# Swapping Residues on a Minibinder for SecB

One arginine stands out on this face of SecB: a positive charge on a strand, with greasy side chains and a histidine nearby. Around it lie a hydrophobic strand patch and an acidic loop. The target is the protein-export chaperone SecB from Myroides odoratimimus, which in bacteria keeps newly made proteins unfolded for export. The binder is a 64-residue minibinder that meets this face with two helices.

Every structure and every outcome below is computed; nothing has been measured in a laboratory.

Target sequence: MEQKENKARLQFENFVVPEFYAQKIVDDSGFENIFDLEPRAVISRKEKQFHISIAIELVDLDSGIKINMLGIGVFSYDVGNEEELLSYMGLNGPAIVFPYLRSFISTYTANSGLNTVTIPTLNLSMFKQSIIENIIDLDNE

Starting binder, the first parent sequence: RLEELKELRREYLSQLRVLFQMIPESDDSEESNMLFLQYDFVAQKELKVRKDIKKEEAKIAAAQ

Structure prediction before any mutation:
Amino acid sequence: MEQKENKARLQFENFVVPEFYAQKIVDDSGFENIFDLEPRAVISRKEKQFHISIAIELVDLDSGIKINMLGIGVFSYDVGNEEELLSYMGLNGPAIVFPYLRSFISTYTANSGLNTVTIPTLNLSMFKQSIIENIIDLDNE
Amino acid sequence: RLEELKELRREYLSQLRVLFQMIPESDDSEESNMLFLQYDFVAQKELKVRKDIKKEEAKIAAAQ
Repeated sequence: MEQKENKARLQFENFVVPEFYAQKIVDDSGFENIFDLEPRAVISRKEKQFHISIAIELVDLDSGIKINMLGIGVFSYDVGNEEELLSYMGLNGPAIVFPYLRSFISTYTANSGLNTVTIPTLNLSMFKQSIIENIIDLDNE
Repeated sequence: RLEELKELRREYLSQLRVLFQMIPESDDSEESNMLFLQYDFVAQKELKVRKDIKKEEAKIAAAQ
């Protein structure tokens, strides 16, 4: 990674799972299939970092499992172009974080005595506008 | 009413700035997870207040 690609313009630093809840569904009365993703970005321009948070709510009646999970990716960047930075937060960041969430869930369910649940590969560009519209910018009130 | 919401949003932003700075300084994974949880909680609050601000602004514009 010499020159680091003209400067390591986006670096993925860490992925954390601060919260994970899983429940076996024994009686499915009152449950419906749910698959909701709620991605969010928080940026500190002073620190040249942003976080991509993805909250997921999954209810899969076929597998009999309910999952709530929060995954957060930590990124540093070195670009001055706002359009590139918005693309990092709305596309590249989520595209990097999502496979970690997917792997976490598939591994958990595979080890839980249930059928393995793997969330599908998603076209994450469908979330881009929502992420960009709701960016929390710590340095621009 | 609108001004109260804007003040609340500024308070949440202030909390987020502090938490954002504390997370990389934590050298304990349990502490770091707790900081991330508090951080996410405050971020959710800021987003809700921002939506409420937009609703209040729309009400004021409609009353013109």

The arginine is the target's Arg40. Numbers run sequentially along each chain. Each round tests its swaps on the parent sequence, which changes only when a round yields a better predicted binder.

## Round 1: L13H, P24R, Q44D

Q: Two swaps fall on the binder's helix 1 (L13H, P24R) and one on helix 2 (Q44D). What do they do together?

A: The trio scores above the parent sequence and replaces it. Leu13 only grazes the target's acidic loop, whereas His13 hydrogen-bonds through its side chain to the backbone of Asp137 and packs against Leu138 and Glu141. Pro24 has no steady partner; Arg24 forms a salt bridge with the target's Glu47. Asp44, like Gln44, touches Arg40 only lightly. New polar and charged pairings plausibly help, though the round cannot say which swap matters most.

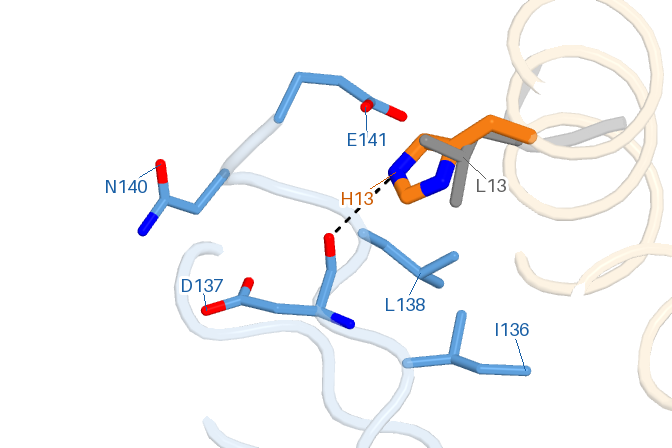
L13H on the binder, with the old side chain in gray, the new one in orange, and the target's Ile136, Asp137, Leu138, Asn140 and Glu141 in blue. Dashes in these pictures mark polar contacts in a single prediction; some don't hold up in repeat predictions, and the text doesn't count them.

## Round 2: D40E, A43G, L47I

Q: Three helix 2 positions facing Arg40 and its surroundings change modestly in size or shape. Does the prediction move?

A: Hardly: the trio scores level with the parent sequence, which stays. Glu40 keeps Asp40's salt bridge and backbone hydrogen bond to Arg40, and adds a hydrogen bond to the target's Ser53. Gly43 makes the same light contacts as Ala43. Ile47 still packs on Arg40 and Ile136 but loses Asn134, and His13 loses its bond to Asp137. The likely reason for the tie is that the negative charge facing Arg40 is preserved.

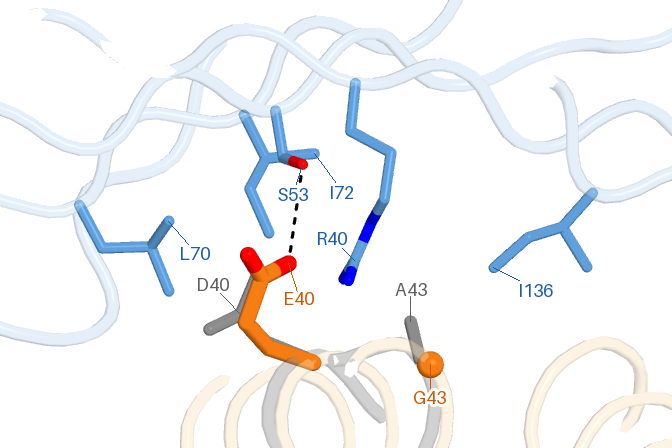
D40E and A43G on the binder, with the target's Arg40, Ser53, Leu70, Ile72 and Ile136.

## Round 3: H13L, R24Y, F36L

Q: Helix 1 takes H13L and R24Y, while F36L alters the helix 2 residue on the hydrophobic strand patch. What follows?

A: The modelled interface deteriorates, so the parent sequence stays. Leu13 drops the hydrogen bond to Asp137 and just brushes Ile136 and Leu138. Tyr24 packs on Glu47 and Gln49 but has no salt bridge. Phe36 had covered Val16, Pro18, His51, Ile72 and Val74; Leu36 reaches only Pro18 and Ile72. Lost polar pairing and lost aromatic packing may both contribute, and the round does not separate them.

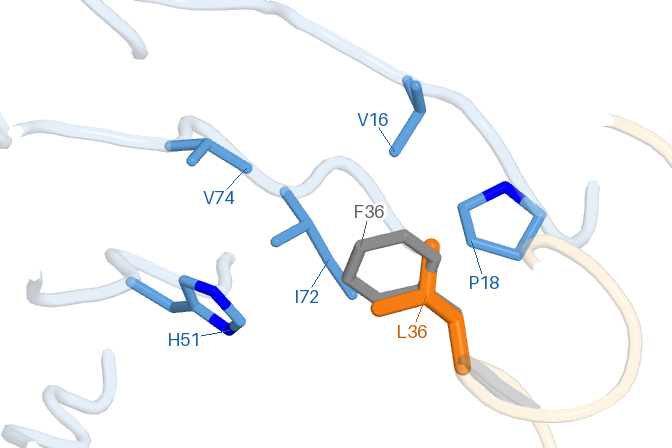
F36L on the binder, with the target's Val16, Pro18, His51, Ile72 and Val74.

## Round 4: F36V

Q: Now position 36 changes alone, from phenylalanine to valine. How much rides on it?

A: A great deal: predicted affinity falls sharply, and the parent sequence is kept. The model finds no trustworthy placement for the variant, so its contacts cannot be compared with the five that Phe36 makes. A reasonable inference is that valine is too small to cover the same hydrophobic patch.

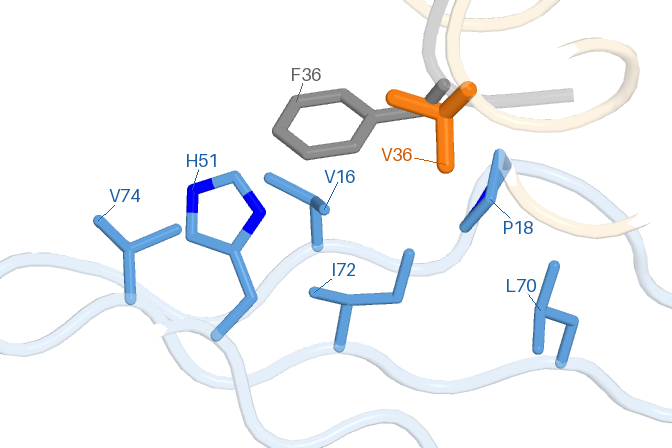
F36V on the binder, with the target's Val16, Pro18, His51, Leu70, Ile72 and Val74.

## Round 5: R9F, R17L, L47V

Q: Two helix 1 arginines become hydrophobic, and Leu47 on helix 2 is trimmed to valine. Is the trio tolerated?

A: No, it is a far poorer predicted binder, and the parent sequence stays. In the parent, Arg9 lightly touches Glu141, Arg17 hydrogen-bonds to the backbone of Leu138, and Leu47 packs on Arg40, Asn134 and Ile136. The variant again has no dependable pose, so the contacts cannot explain the drop or assign it to one swap. Leucine's inability to replace arginine's hydrogen bond is one possible factor.

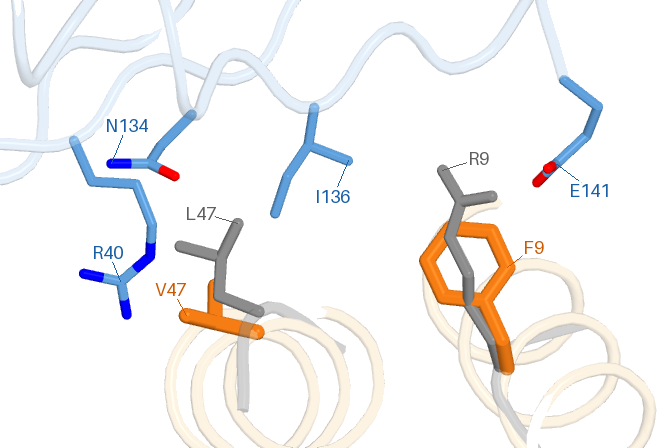
L47V and R9F on the binder, laid onto the earlier design's pose, with the target's Arg40, Asn134, Ile136 and Glu141.

## Round 6: R17Y, F36I, R50L

Q: Arg17 on helix 1 and Arg50 on helix 2 both lose their charge, and Phe36 becomes isoleucine. What is the result?

A: The trio is predicted to impair binding, and the parent sequence stays. Tyr17 merely skims Lys46 and Leu138, without Arg17's hydrogen bond. Ile36 keeps only Pro18 of Phe36's five partners. Leu50 has no steady contact, whereas Arg50 bonds to the backbone of Ile135. Arg9 gains packing on Glu141, but that does not rescue the score. Losing two arginine hydrogen bonds probably hurts, alongside the thinner packing at 36.

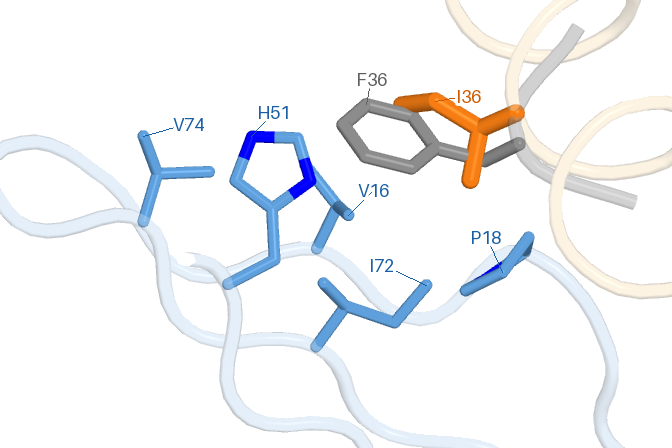
F36I on the binder, with the target's Val16, Pro18, His51, Ile72 and Val74.

## Round 7: E46F

Q: On helix 2, one glutamate near the target's Ile136 becomes phenylalanine. Which does the site prefer?

A: Phenylalanine, by a wide margin: the variant scores far above the parent sequence and takes its place. Both side chains pack on Ile136, so the contact list alone does not explain the gain. The likely reason is that an uncharged, aromatic side chain suits a greasy isoleucine better than a carboxylate does.

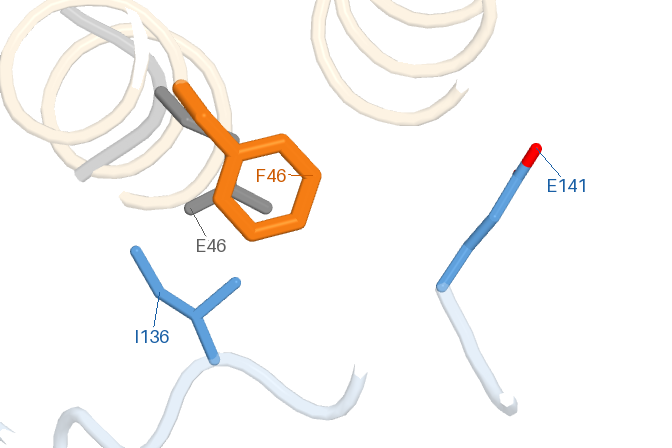
E46F on the binder, with the target's Ile136 and Glu141.

## Round 8: F20W, F36H, A43E

Q: Helix 1 takes a larger aromatic at 20; helix 2 takes histidine at 36 and glutamate at 43. Do they work together?

A: Predicted affinity falls steeply, and the parent sequence stays. Trp20 gains Val42 but loses Glu47. His36 keeps Val16, Pro18 and Ile72 but not Val74. Glu43 forms a salt bridge with Arg40, yet Asp40 loses its own, and Tyr39 loses both its packing on His51 and its hydrogen bond there. Perhaps the new acid simply competes for Arg40; the round cannot apportion the loss.

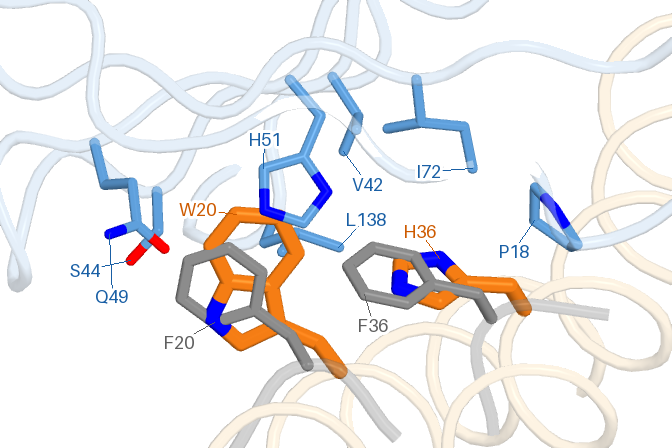
F20W and F36H on the binder, with the target's Pro18, Val42, Ser44, Gln49, His51, Ile72 and Leu138.

## Round 9: R9P, R24K, L37A

Q: Helix 1 receives a proline at 9 and a lysine at 24, while Leu37 on helix 2 shrinks to alanine. What changes?

A: The trio is a poorer predicted binder, so the parent sequence stands. Pro9 loses Arg9's salt bridge with Glu141, and Ala37 keeps Glu19 but not Pro18. Lys24 retains both the packing and the salt bridge to Glu47. Asp40 gains a hydrogen bond to Ser53. Since proline often disturbs helices and cannot carry a charge, R9P is a plausible contributor, but not a proven one.

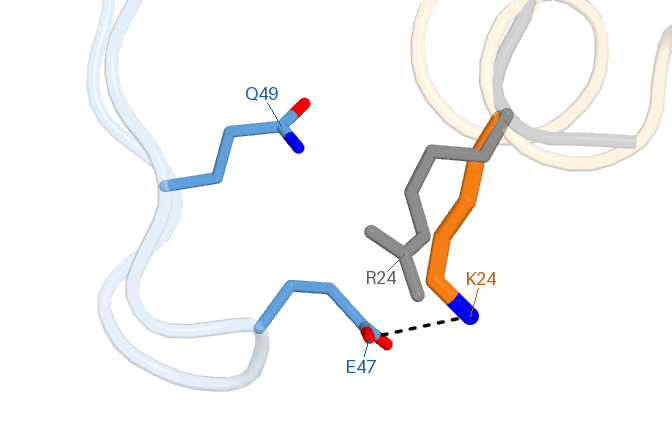
R24K on the binder, with the target's Glu47 and Gln49.

## Round 10: F36V, A43V, R50T

Q: Three helix 2 swaps: valine at 36, valine at 43 and threonine at 50. Does the newer parent accept them?

A: It does not; the trio scores below the parent sequence, which remains. Val36 holds on to Pro18 alone, losing Val16, Ile72 and Val74. Val43 packs on Ile136, a firmer contact than Ala43 has. Thr50 has no steady partner, whereas Arg50 bonds to the backbone of Asn134 and Ile135. Shorter side chains at 36 and 50 probably leave contacts unmade.

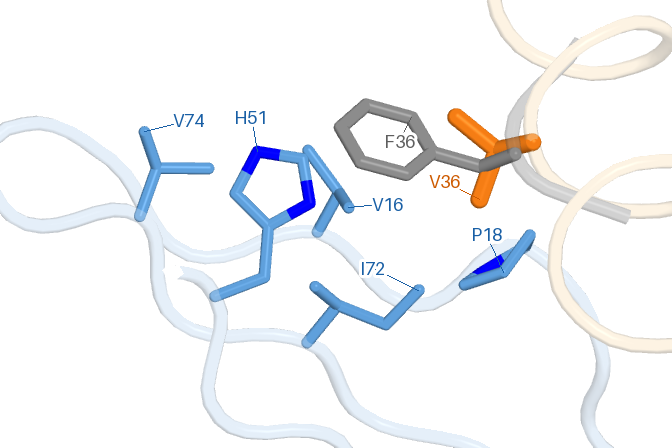
F36V on the binder, with the target's Val16, Pro18, His51, Ile72 and Val74.

## Round 11: F20W, N33Q, D40S

Q: Helix 1 takes tryptophan at 20; helix 2 takes glutamine at 33, near Pro18, and serine at 40, facing Arg40. What is the net effect?

A: The modelled interface improves, and the trio becomes the parent sequence. Trp20 keeps Phe20's packing on Ser44, Gln49, His51 and Leu138, adds Val42 and Phe50, and hydrogen-bonds to Glu47. Gln33 lightly meets Val17 and Pro18. Ser40 gives up the salt bridge and the packing on Leu70 but still hydrogen-bonds to Arg40. Tryptophan's larger aromatic surface may drive the gain, though no swap is isolated.

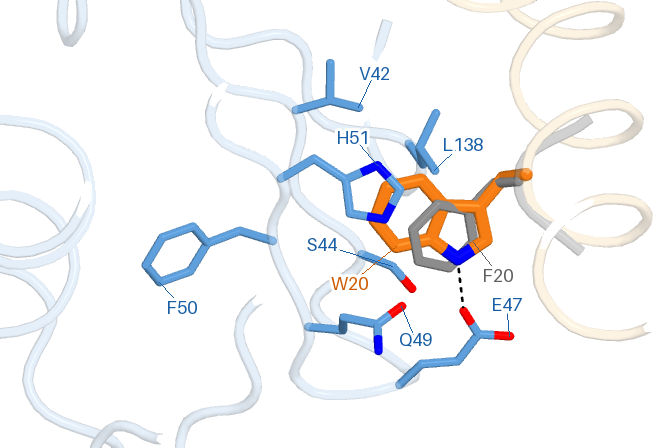
F20W on the binder, with the target's Val42, Ser44, Glu47, Gln49, Phe50, His51 and Leu138.

## Round 12: A43E

Q: Ala43, packed on Arg40, becomes glutamate with nothing else altered. Does an acid beside an arginine help?

A: Not here: the swap scores far below the parent sequence, which stays. Glu43 packs on Arg40, Val42 and Ile136, more residues than Ala43 reaches, but no salt bridge appears. The likely cost is a charged group pressed against hydrophobic Val42 and Ile136.

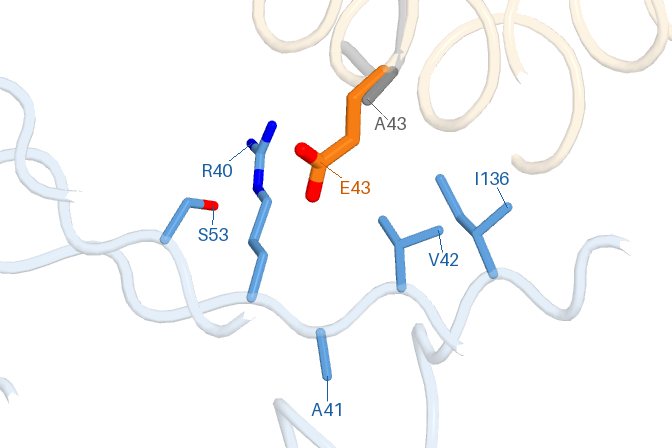
A43E on the binder, with the target's Arg40, Ala41, Val42, Ser53 and Ile136.

## Round 13: F36H

Q: Histidine replaces Phe36 on its own. Is a ring enough?

A: Apparently not, as predicted affinity falls and the parent sequence is retained. His36 still packs on Val16, Pro18 and Ile72 but loses His51 and Val74. Histidine is smaller and more polar than phenylalanine, which probably suits this greasy patch less well.

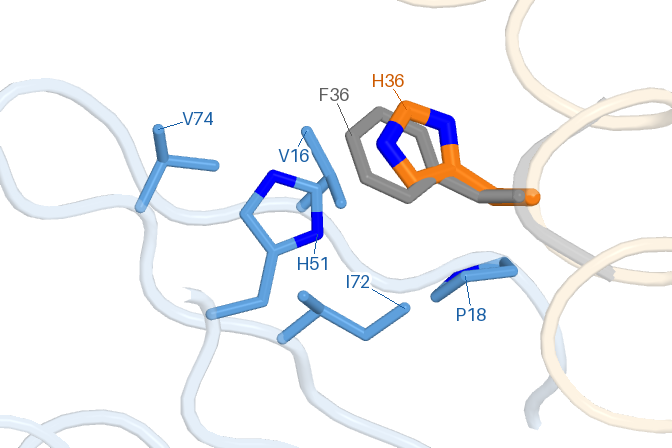
F36H on the binder, with the target's Val16, Pro18, His51, Ile72 and Val74.

## Round 14: R17K, F36H, A43E

Q: The last two single swaps are now combined, with R17K added on helix 1. What does the prediction say?

A: The trio is predicted to impair binding severely, and the parent sequence stays. Lys17 packs on Leu138 just as Arg17 does. His36 again loses His51 and Val74, and Glu43 trades Arg40 for Ile136. Tyr39 also loses its contacts with His51, and Leu47 loses Asn134. The losses seen for F36H and A43E alone are probably at work again.

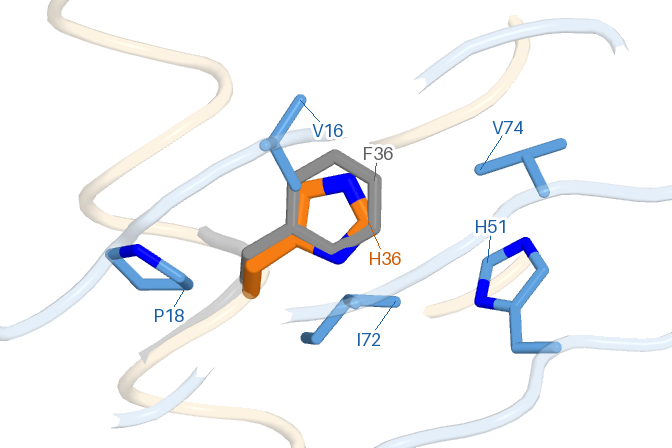
F36H on the binder, with the target's Val16, Pro18, His51, Ile72 and Val74.

## Round 15: E25Q

Q: Near the end of helix 1, Glu25 loses its charge and becomes glutamine. Does that register?

A: Scarcely: the variant scores about level with the parent sequence, which is kept. Neither side chain has a steady partner on the target, so little change is expected.

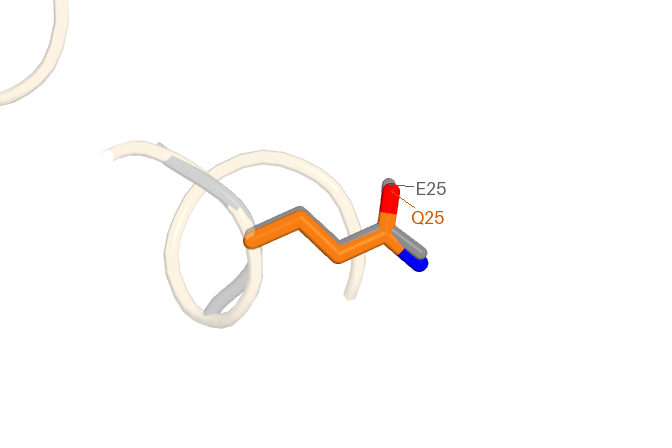
E25Q on the binder, where no target residue is close enough to be drawn.

## Round 16: R17K, S26E, A43E

Q: R17K on helix 1 and S26E in the connecting loop accompany A43E on helix 2. Where does this land?

A: Far below the parent sequence, which stays. Lys17 keeps its packing on Leu138, and residue 26 meets nothing in either form. Glu43 leaves Arg40 for Val42 and Ile136, while Tyr39 loses its hydrogen bond to His51. Arg24 gains one to Gln49. A43E, so costly alone, is the likeliest source of the drop.

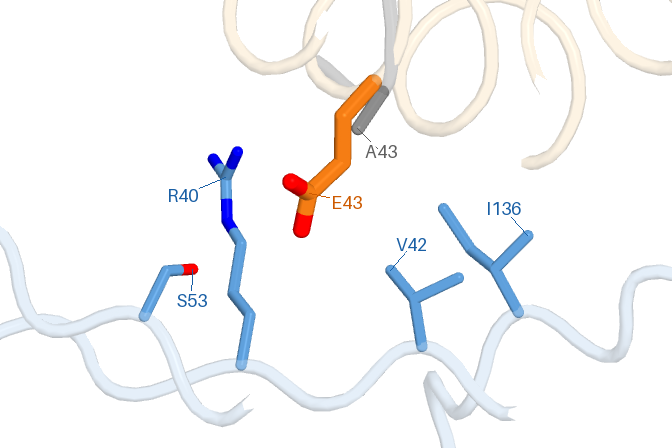
A43E on the binder, with the target's Arg40, Val42, Ser53 and Ile136.

## Round 17: R10M, H13Y, S40N

Q: Helix 1 takes methionine at 10 and tyrosine at 13, both near the acidic loop, and helix 2 takes asparagine at 40. Better, worse or neither?

A: Neither, to any clear degree, so the parent sequence stays. Met10 only grazes Glu141, which Arg10 packs against. Tyr13 hydrogen-bonds to the loop's backbone from Asp137 to Glu141, a longer run than His13 manages. Asn40 keeps the hydrogen bond to Arg40 and adds packing on Leu70. Gains and losses may roughly cancel.

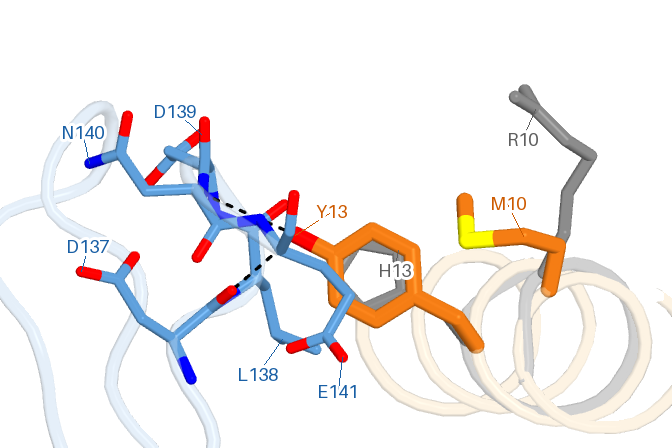
H13Y and R10M on the binder, with the target's Asp137, Leu138, Asp139, Asn140 and Glu141.

## The best design

The overall best is the parent sequence set by F20W, N33Q and D40S, which also carries L13H, P24R, Q44D and E46F. It is predicted to bind far better than the starting design.

Final binder: RLEELKELRREYHSQLRVLWQMIRESDDSEESQMLFLQYSFVADKFLKVRKDIKKEEAKIAAAQ

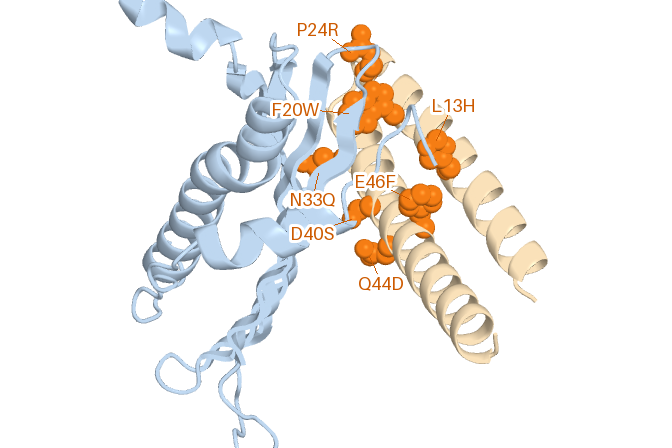
The whole final complex, with the target in pale blue, the binder in pale orange, and the side chains that differ from the start as orange spheres.

## What this target wants from a binder

The predictions favor a large, greasy aromatic at binder position 36, against the target's Val16, Pro18, His51, Ile72 and Val74. Valine and histidine each lose when tested alone, and leucine and isoleucine appear only in losing trios. Position 46 favors phenylalanine over glutamate beside Ile136, a clear result from a single swap. Tryptophan at 20 looks suitable across Val42, Phe50 and Leu138, but it wins only in company and also appears in one losing trio.

Arg40 wants a polar or acidic partner at position 40, where aspartate, glutamate, serine and asparagine all keep a bond to it. In the final model Asp44 supplies a salt bridge as well. Position 43 should stay small: glutamate there is strongly disfavored, even so close to an arginine.

Along the loop from Asn134 to Glu141, side chains that can hydrogen-bond to the backbone look useful: histidine or tyrosine at 13, and arginine at 50. Arginine at 17 is a cautious choice, since its replacements were tested only in losing groups. At 24, a positive charge can pair with Glu47, though its separate value is untested. What to avoid, on these predictions, is shrinking or polarizing position 36 and placing an acid at 43 or 46, against Ile136.